The target is a bacterial protein of the nuclear transport factor 2 family. Its site spans helices and strands, mixing aromatic and aliphatic side chains with charged and polar ones. The binder is a helical minibinder of 89 residues. All structures and outcomes here are computed, not measured.

Target sequence: MAWYKSTPATTKGRGPMKLKHLLALAVLTTCAWAQNTASARAEDEAAIRKAALDYVEGWYEGNGDRMQAAVHPSLAKRIARTDAATGKTQLQELSAEQLVKYTRDGGGKKTPPAEQVKDVKILDIFQNAATVRAEMAGWVDYMHLAKVDGQWRIVNVLWATKPKK

Starting binder: MEDELTDEERAQLERLLRRHKKRIERRARERAAQGPLTPADVKDFQNSEEFFEAMAAANKAFPNRDFSDAFFQFADRVTEIFEEVAAEQ

Computed backbone of the complex, before any changes:
């Protein structure tokens, strides 16, 4: 007489992961990536701002060591100048070495503290490159920064003087 | 144009040129002994001790707002002295 049903034994195995557990894991993973991205961006912004301010404040202070820390040794600082008599335009260049020396010699210390302008704006950050606009008392510096060996440094400056009043 | 200097700035520029001219001319003659100038030689001069000393003096002599006008006009005049003297040799 075959009256015994094959009743399954109590299952001890793990069931499939429930949809709410999969959604919870996906949310946690997404939040961790967002936090890591925001932290890395904030660190880059702080380092870029510090480099730009070391350049700006180093100039006004006559602190050549601070200027040297802000700029890459291969810095190219350029201004386009037009000769009024001939109408010809030339690019005039300053190297990192020249800028550090002129800073150390106190060129920026001639600007009285009340007249100093130190307006730093990060225009864009893309991977290991950044663009900054630094307004100073007598001119504007458009800076390119690069992250080189883990440090943000100024590698190019294109600048222009403000009109005389 | 931003190139226009006051009479005082112009007089100071000429004083600086007179002060530094002989050192720049000596360097130009020393370079000219090695052959014709290339564009790289002008850049090498602009990184020289003689150029730095001249430009440091100009940086001290002019107000920082004139750094772009009088300073860079002086840089041009110093470079022209180097080029002209080196070309004459």
């Amino acid at each position: 007489m075959a009256w015994y049903k094959s009743t399954p034994a109590t299952t001890k195995g793990r069931g499939p992961m429930k949809l709410k557990h999969l959604l919870a894991l996906a949310v946690l993973t997404t939040c961790a990536w967002a936090q890591n991205t925001a932290s890395a961006r904030a660190e880059d912004e702080a380092a870029i701002r510090k480099a730009a301010l070391d350049y700006v404040e180093g100039w006004y202070e006559g602190n050549g060591d601070r200027m040297q820390a802000a700029v890459h040794p291969s810095l190219a600082k350029r201004i386009a100048r037009t000769d009024a008599a001939t109408g010809k335009t030339q690019l005039q260049e300053l190297s990192a070495e020249q800028l550090v020396k002129y800073t150390r010699d106190g060129g920026g210390k001639k600007t009285p503290p009340a007249e100093q302008v130190k307006d730093v704006k990060i225009l864009d950050i893309f991977q290991n490159a950044a663009t900054v606009r630094a307004e100073m008392a007598g001119w504007v510096d458009y800076m390119h920064l690069a992250k080189v060996d883990g440090q943000w440094r100024i590698v190019n400056v294109l600048w222009a003087t403000k009109p005389k009043k | 144009m931003e190139d226009e200097l006051t009479d005082e700035e112009r007089a100071q520029l000429e004083r600086l040129l007179r002060r530094h001219k002989k050192r720049i001319e000596r360097r130009a003659r020393e370079r000219a002994a090695q052959g014709p100038l290339t564009p790289a030689d002008v850049k090498d001069f602009q990184n020289s001790e003689e150029f730095f000393e001249a430009m440091a003096a100009a940086n001290k002599a002019f107000p920082n707002r004139d750094f772009s006008d009088a300073f860079f006009q002086f840089a041009d005049r110093v470079t022209e002295i180097f080029e002209e003297v080196a070309a004459e040799q």

Each design is compared with the baseline, the best binder up to that point.

## Design 1: Ala56 and Asp69

Per the model, swapping alanine 56 to serine and aspartate 69 to proline moves binding neither clearly up nor down. In helix 3, Ser56 turns a glancing contact into a hydrogen bond with target Asp105. In helix 4, Pro69 gives up a salt bridge to target Arg81, as does binder Glu2. Gain and loss may cancel, and neither swap is kept.

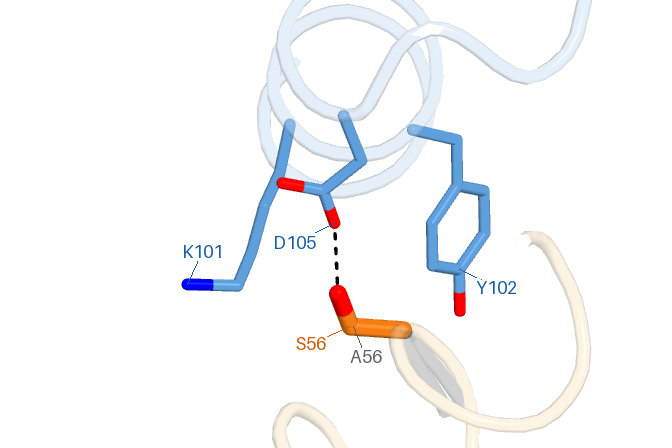
Alanine 56 to serine, with the old side chain gray, the new one orange, and target Lys101, Tyr102 and Asp105 blue. The close-ups each come from a single predicted structure, whose polar contacts are dashed; the text goes by what most predictions agree on, which may be fewer bonds.

## Design 2: Lys43

The lysine 43 to glutamine variant is predicted to bind more strongly and becomes the baseline. The helix 2 lysine only grazes target Glu93, whereas glutamine rests against it and hydrogen-bonds to its backbone, a plausible source of the gain. Target Arg81 also trades binder Glu2 and Asp69 for Asp76, and binder Phe52 leaves target Glu97.

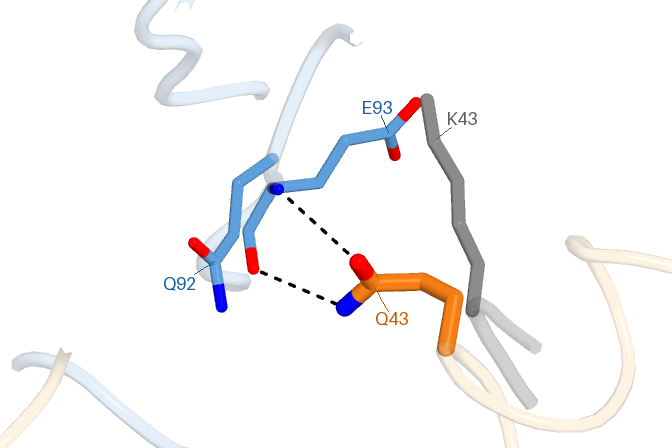
Lysine 43 to glutamine near target Gln92 and Glu93, with the old binder overlaid on the new pose.

## Design 3: Phe67

For phenylalanine 67 to glutamine, the computed binding outlook is strongly negative. The helix 4 ring lies against target Trp59 and Tyr102, and without it the model cannot place the binder reliably. A polar amide is probably a poor partner for these aromatics.

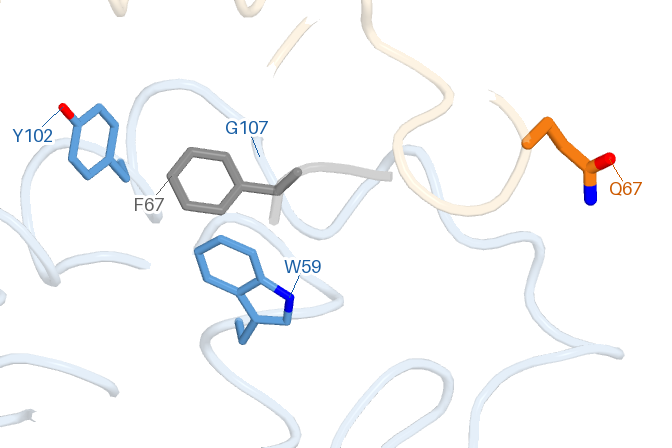
Phenylalanine 67 to glutamine, overlaid on the baseline pose near target Trp59, Tyr102 and Gly107.

## Design 4: Pro63

Swapping proline 63 to tyrosine sharply weakens predicted affinity, leaving no dependable pose. This loop proline only brushes target Lys110, so contacts do not explain the drop. Its rigid ring may help shape the loop.

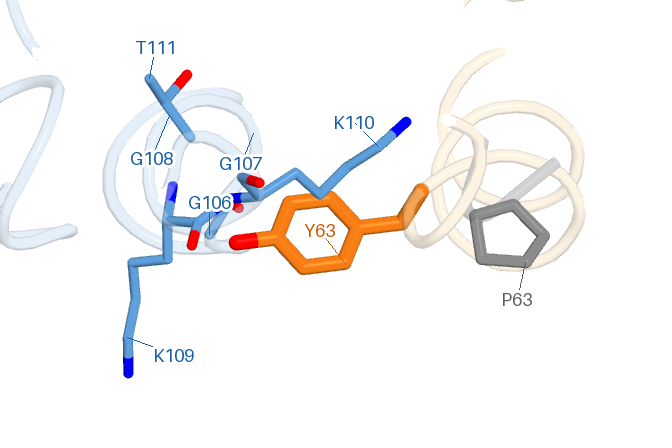
Proline 63 to tyrosine, overlaid on the baseline pose near target Gly106 through Thr111.

## Design 5: Phe67 and Phe71

For phenylalanine 67 to serine with phenylalanine 71 to leucine, the predicted call is greatly reduced binding. In the baseline, these helix 4 rings meet target Trp59 and Tyr102 (Phe67) and target Leu94 (Phe71). The variant's placement is uncertain, perhaps because smaller side chains leave that hydrophobic surface uncovered.

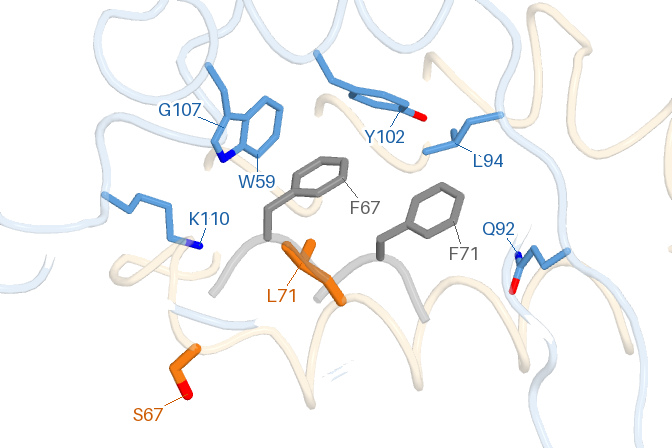
Phenylalanine 67 to serine and phenylalanine 71 to leucine, overlaid near target Trp59, Leu94 and Tyr102.

## Design 6: Phe67 and Phe72

Against the baseline, phenylalanine 67 to methionine with phenylalanine 72 to glutamine loses heavily on modelled affinity. Binder Phe72, also in helix 4, normally sits on the target's strands at Ile79, Arg81, Trp159 and Thr161. With both rings gone, no credible pose emerges, and either loss could be responsible.

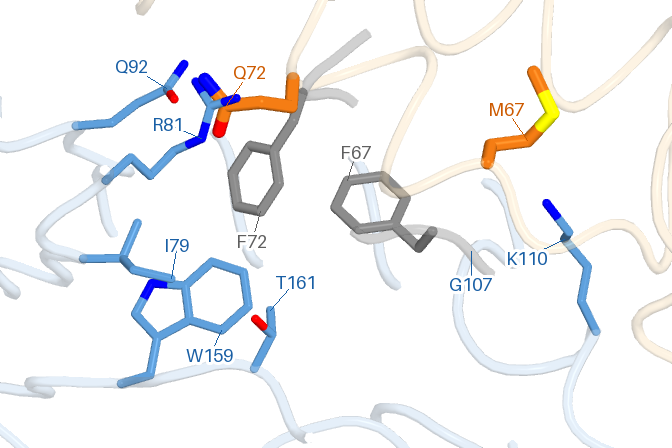
Phenylalanine 67 to methionine and phenylalanine 72 to glutamine, overlaid near target Ile79, Arg81, Gly107 and Trp159.

## Design 7: Ala56 and Phe72

Per the model, binding falls steeply after alanine 56 to glutamine and phenylalanine 72 to methionine, and the binder finds no settled position. Flexible methionine may cover the target's strands less well than a flat ring. Alternatively, glutamine may be too long where alanine just reaches target Asp105.

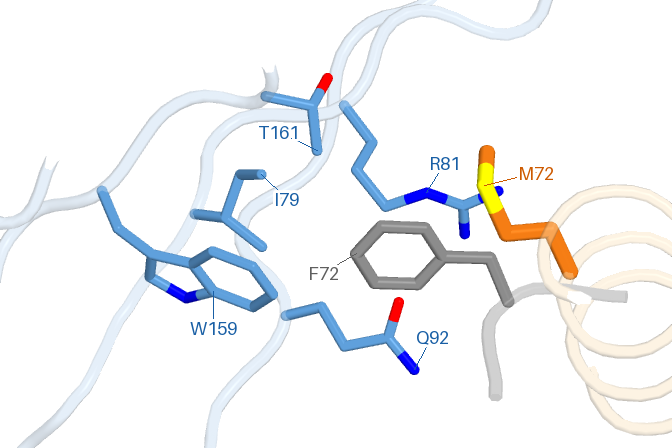
Phenylalanine 72 to methionine, overlaid on the baseline pose near target Ile79, Arg81 and Trp159.

## Design 8: Phe67 and Phe71

The variant with phenylalanine 67 to isoleucine and phenylalanine 71 to leucine is expected to bind far less strongly. Both replacements are hydrophobic, yet the pose is unreliable. The target surface at Trp59, Leu94 and Tyr102 seems to need a ring's size or shape from at least one of these positions.

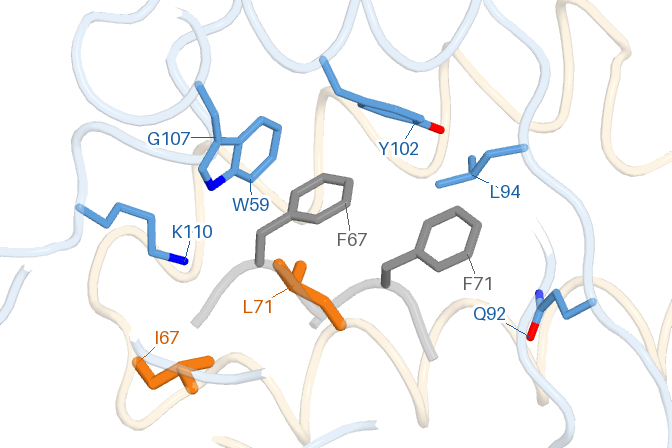
Phenylalanine 67 to isoleucine and phenylalanine 71 to leucine, overlaid near target Trp59, Leu94 and Tyr102.

## Design 9: Phe67

The predicted outlook for phenylalanine 67 to aspartate is strongly negative, with no trustworthy pose. Aspartate removes the ring that meets target Trp59 and Tyr102, and burying its charge there is likely costly. Design 2 remains the baseline.

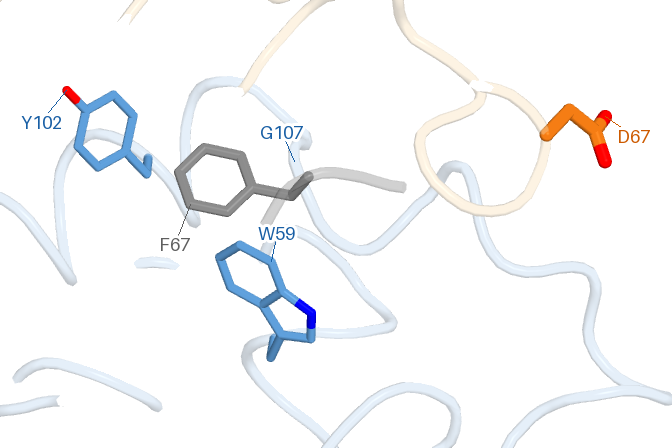
Phenylalanine 67 to aspartate, overlaid on the baseline pose near target Trp59, Tyr102 and Gly107.

## Design 10: Gln46 and Arg65

Swapping glutamine 46 to threonine and arginine 65 to glutamine improves predicted affinity, and both carry forward. In helix 2, Thr46 keeps a backbone hydrogen bond to target Gln98 but drops glutamine's bond to target Gln92. In the loop, Gln65 retains the backbone bond to target Lys110, while binder Asn59 loses its own. These contacts do not account for the gain.

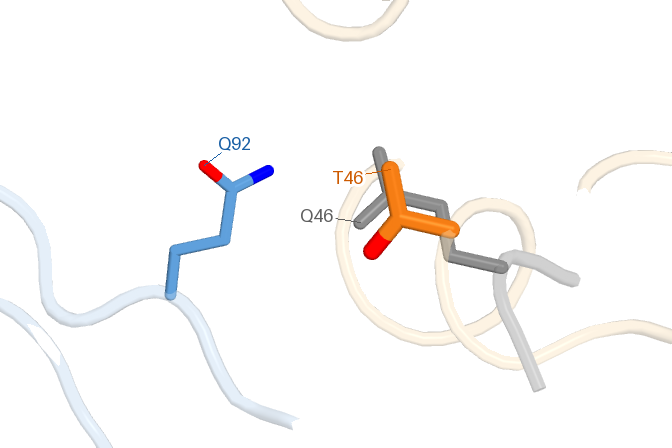
Glutamine 46 to threonine beside target Gln92.

## Design 11: Asn47

For asparagine 47 to glutamine, the predicted call is enhanced binding, making this the baseline. Both side chains lean on target Gln98 from helix 2. The extra methylene may improve the fit, though no new contact appears.

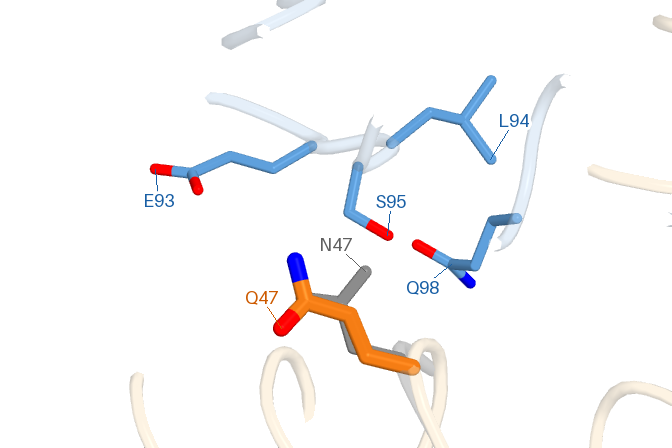
Asparagine 47 to glutamine beside target Glu93, Leu94, Ser95 and Gln98.

## Design 12: Gln65 and Phe72

Against the baseline, glutamine 65 to tryptophan with phenylalanine 72 to tryptophan loses badly on computed affinity. Trp65 preserves the backbone bond to target Lys110. Trp72 still meets target Ile79 and Arg81 but no longer Trp159. Binder Phe71 also leaves target Tyr102, while binder Phe67 picks up target Leu94. The larger ring at 72 may disturb helix 4 packing, although Trp65 could contribute.

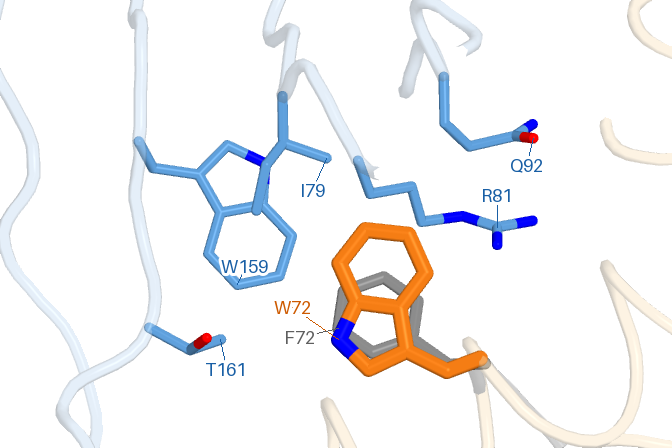
Phenylalanine 72 to tryptophan among target Ile79, Arg81 and Trp159.

## Design 13: Glu49 and Phe72

Per the model, glutamate 49 to isoleucine with phenylalanine 72 to tyrosine sends binding sharply downward, leaving the pose unresolved. Isoleucine cannot form the helix 3 salt bridge to target Lys101, and tyrosine adds a hydroxyl that may fit poorly near target Ile79 and Trp159. The two effects cannot be separated.

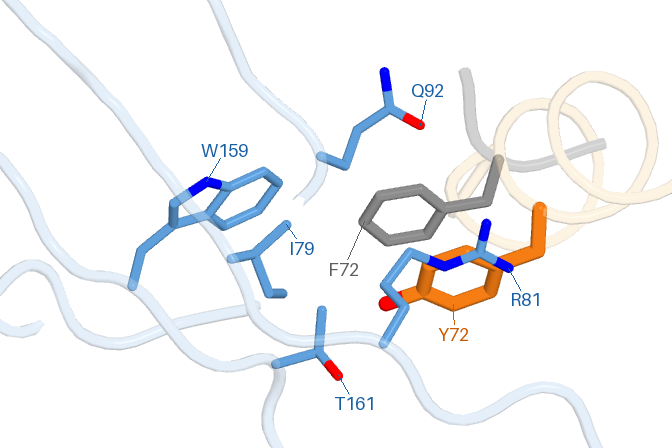
Phenylalanine 72 to tyrosine, overlaid on the baseline pose near target Ile79, Arg81 and Trp159.

## Design 14: Phe62 and Phe67

The variant with phenylalanine 62 to leucine and phenylalanine 67 to methionine is predicted to bind much less strongly. In the loop, Leu62 keeps the backbone bond to target Lys110. Met67 holds target Tyr102 and Gly107 but loses Trp59, a plausible cause. Binder Asn59 regains its bond to target Lys110, but binder Gln43 and Thr46 lose bonds they make to target Gln92 in this baseline, and binder Ser68 leaves target Trp139.

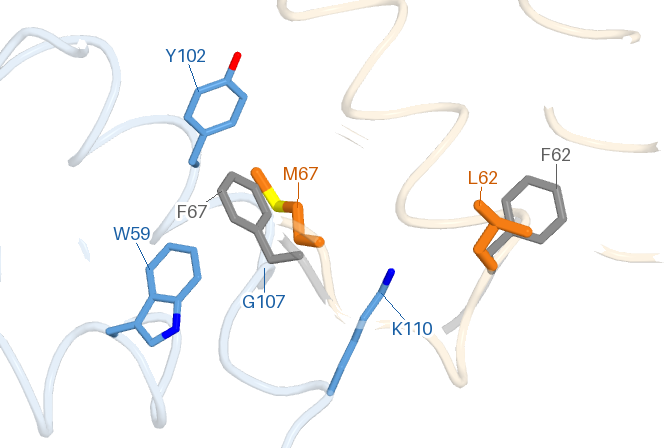
Phenylalanine 62 to leucine and phenylalanine 67 to methionine beside target Trp59, Tyr102, Gly107 and Lys110.

## Design 15: Glu2 and Asp69

For glutamate 2 to leucine with aspartate 69 to asparagine, the modelled binding outlook is negative. Position 2, in the binder's opening loop, has no lasting target contact either way. Neutral Asn69 forfeits the baseline's salt bridge to target Lys164, which seems the likelier cause, and binder Thr46 loses its bond to target Gln92. Design 11 remains the baseline.

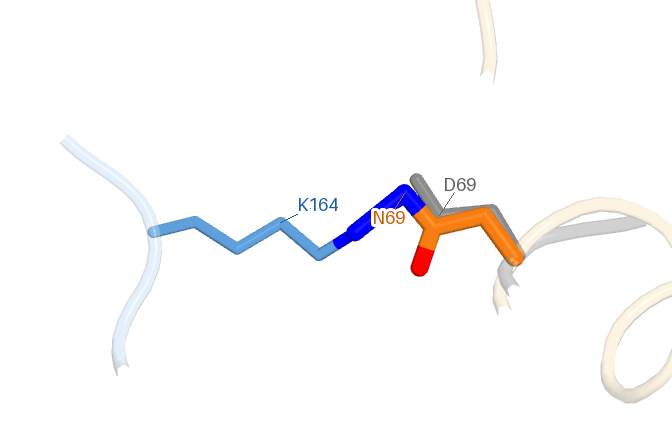
Aspartate 69 to asparagine beside target Lys164.

## Design 16: Phe62 and Phe71

Swapping phenylalanine 62 to leucine and phenylalanine 71 to tryptophan improves predicted affinity, and both are kept. Leu62 retains the backbone bond to target Lys110. Trp71 meets the same target residues as before, Gln92, Leu94 and Tyr102, and its broader ring may cover them better, though binder Gln43 and Thr46 lose their bonds to target Gln92. Neither swap is isolated, but tolerance of Leu62 here points to Met67 as the trouble in design 14.

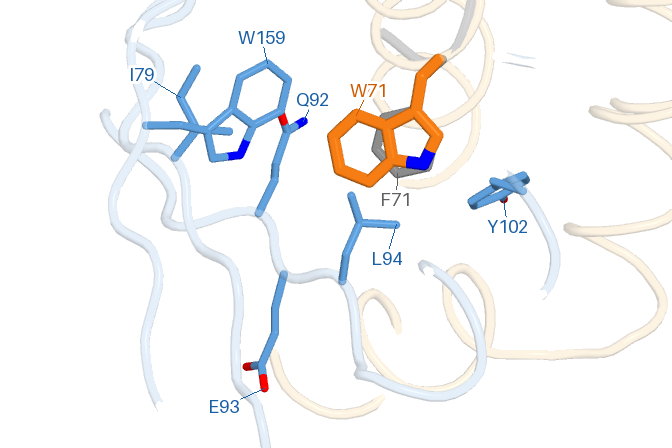
Phenylalanine 71 to tryptophan among target Gln92, Leu94 and Tyr102.

## Design 17: Gln43 and Glu83

For glutamine 43 to glutamate with glutamate 83 to proline, the predicted call is severely reduced binding, without a reliable pose. Glu43 replaces the amide that bonds to the backbone of target Glu93 with a charge that residue may repel. Pro83 removes a salt bridge to target Lys88 and may distort helix 4. Either could explain the drop, and neither is kept.

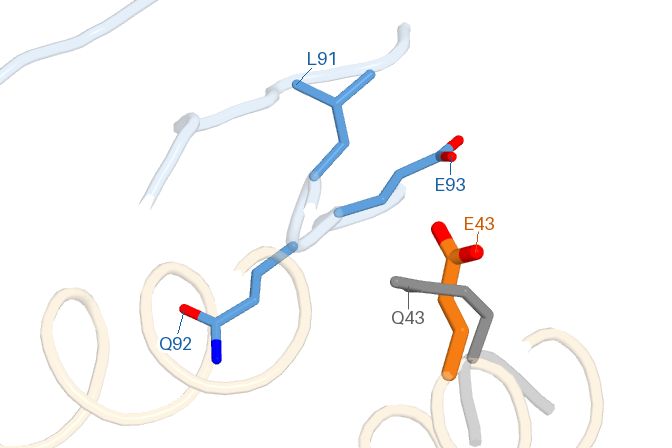
Glutamine 43 to glutamate, overlaid on the baseline pose near target Leu91, Gln92 and Glu93.

## Design 18: Gln47 and Ala56

Against the baseline, glutamine 47 to glutamate with alanine 56 to serine wins on predicted affinity, and both carry forward. Glu47 rests on target Gln98 as glutamine does, while Ser56 adds a hydrogen bond to target Asp105, which alanine only skims. That bond may help here and be offset by Pro69 in design 1, but serine is never tested alone.

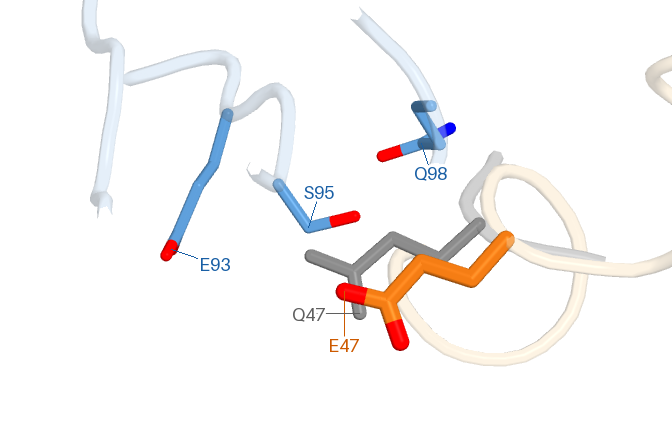
Glutamine 47 to glutamate beside target Glu93, Ser95 and Gln98.

## The resulting binder

Design 18 is the best overall and is predicted to bind far better than the start. It carries Gln43, Thr46, Glu47, Ser56, Leu62, Gln65 and Trp71.

Final sequence: MEDELTDEERAQLERLLRRHKKRIERRARERAAQGPLTPADVQDFTESEEFFEAMSAANKALPNQDFSDAWFQFADRVTEIFEEVAAEQ

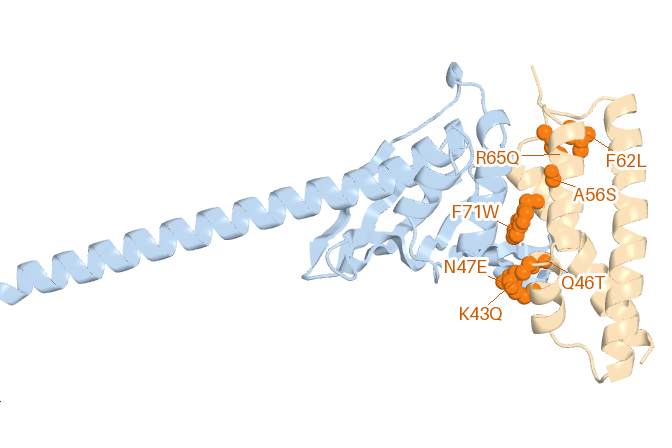
The final complex, with the target pale blue, the binder pale orange and side chains that differ from the start as orange spheres.

## What the target wants

The predictions favor an aromatic core on binder helix 4: Phe67 against target Trp59 and Tyr102, Trp71 over target Gln92, Leu94 and Tyr102, and Phe72 on the strands around target Ile79 and Trp159. The case for Phe67 is firmest, because single swaps test it. Every replacement of Phe72 fares much worse, even an aromatic one, but each comes with a second swap.

Around that core, the predictions favor polar side chains. Glutamine helps on its own at binder positions 43 and 47, and Glu47 paired with Ser56 does better still. Thr46 and Gln65 help as a pair. The best design also keeps acidic Glu49, Asp69 and Asp76 opposite target Lys101, Lys164 and Arg81, and its loop holds target Lys110 through the backbone at positions 62 and 65.

The predictions argue against polar or aliphatic replacements for the core rings, anything bulkier than phenylalanine at 72, and tyrosine in place of Pro63. More tentatively, they disfavor a negative charge at 43, proline at 83, and removing the acids that pair with the target's lysines.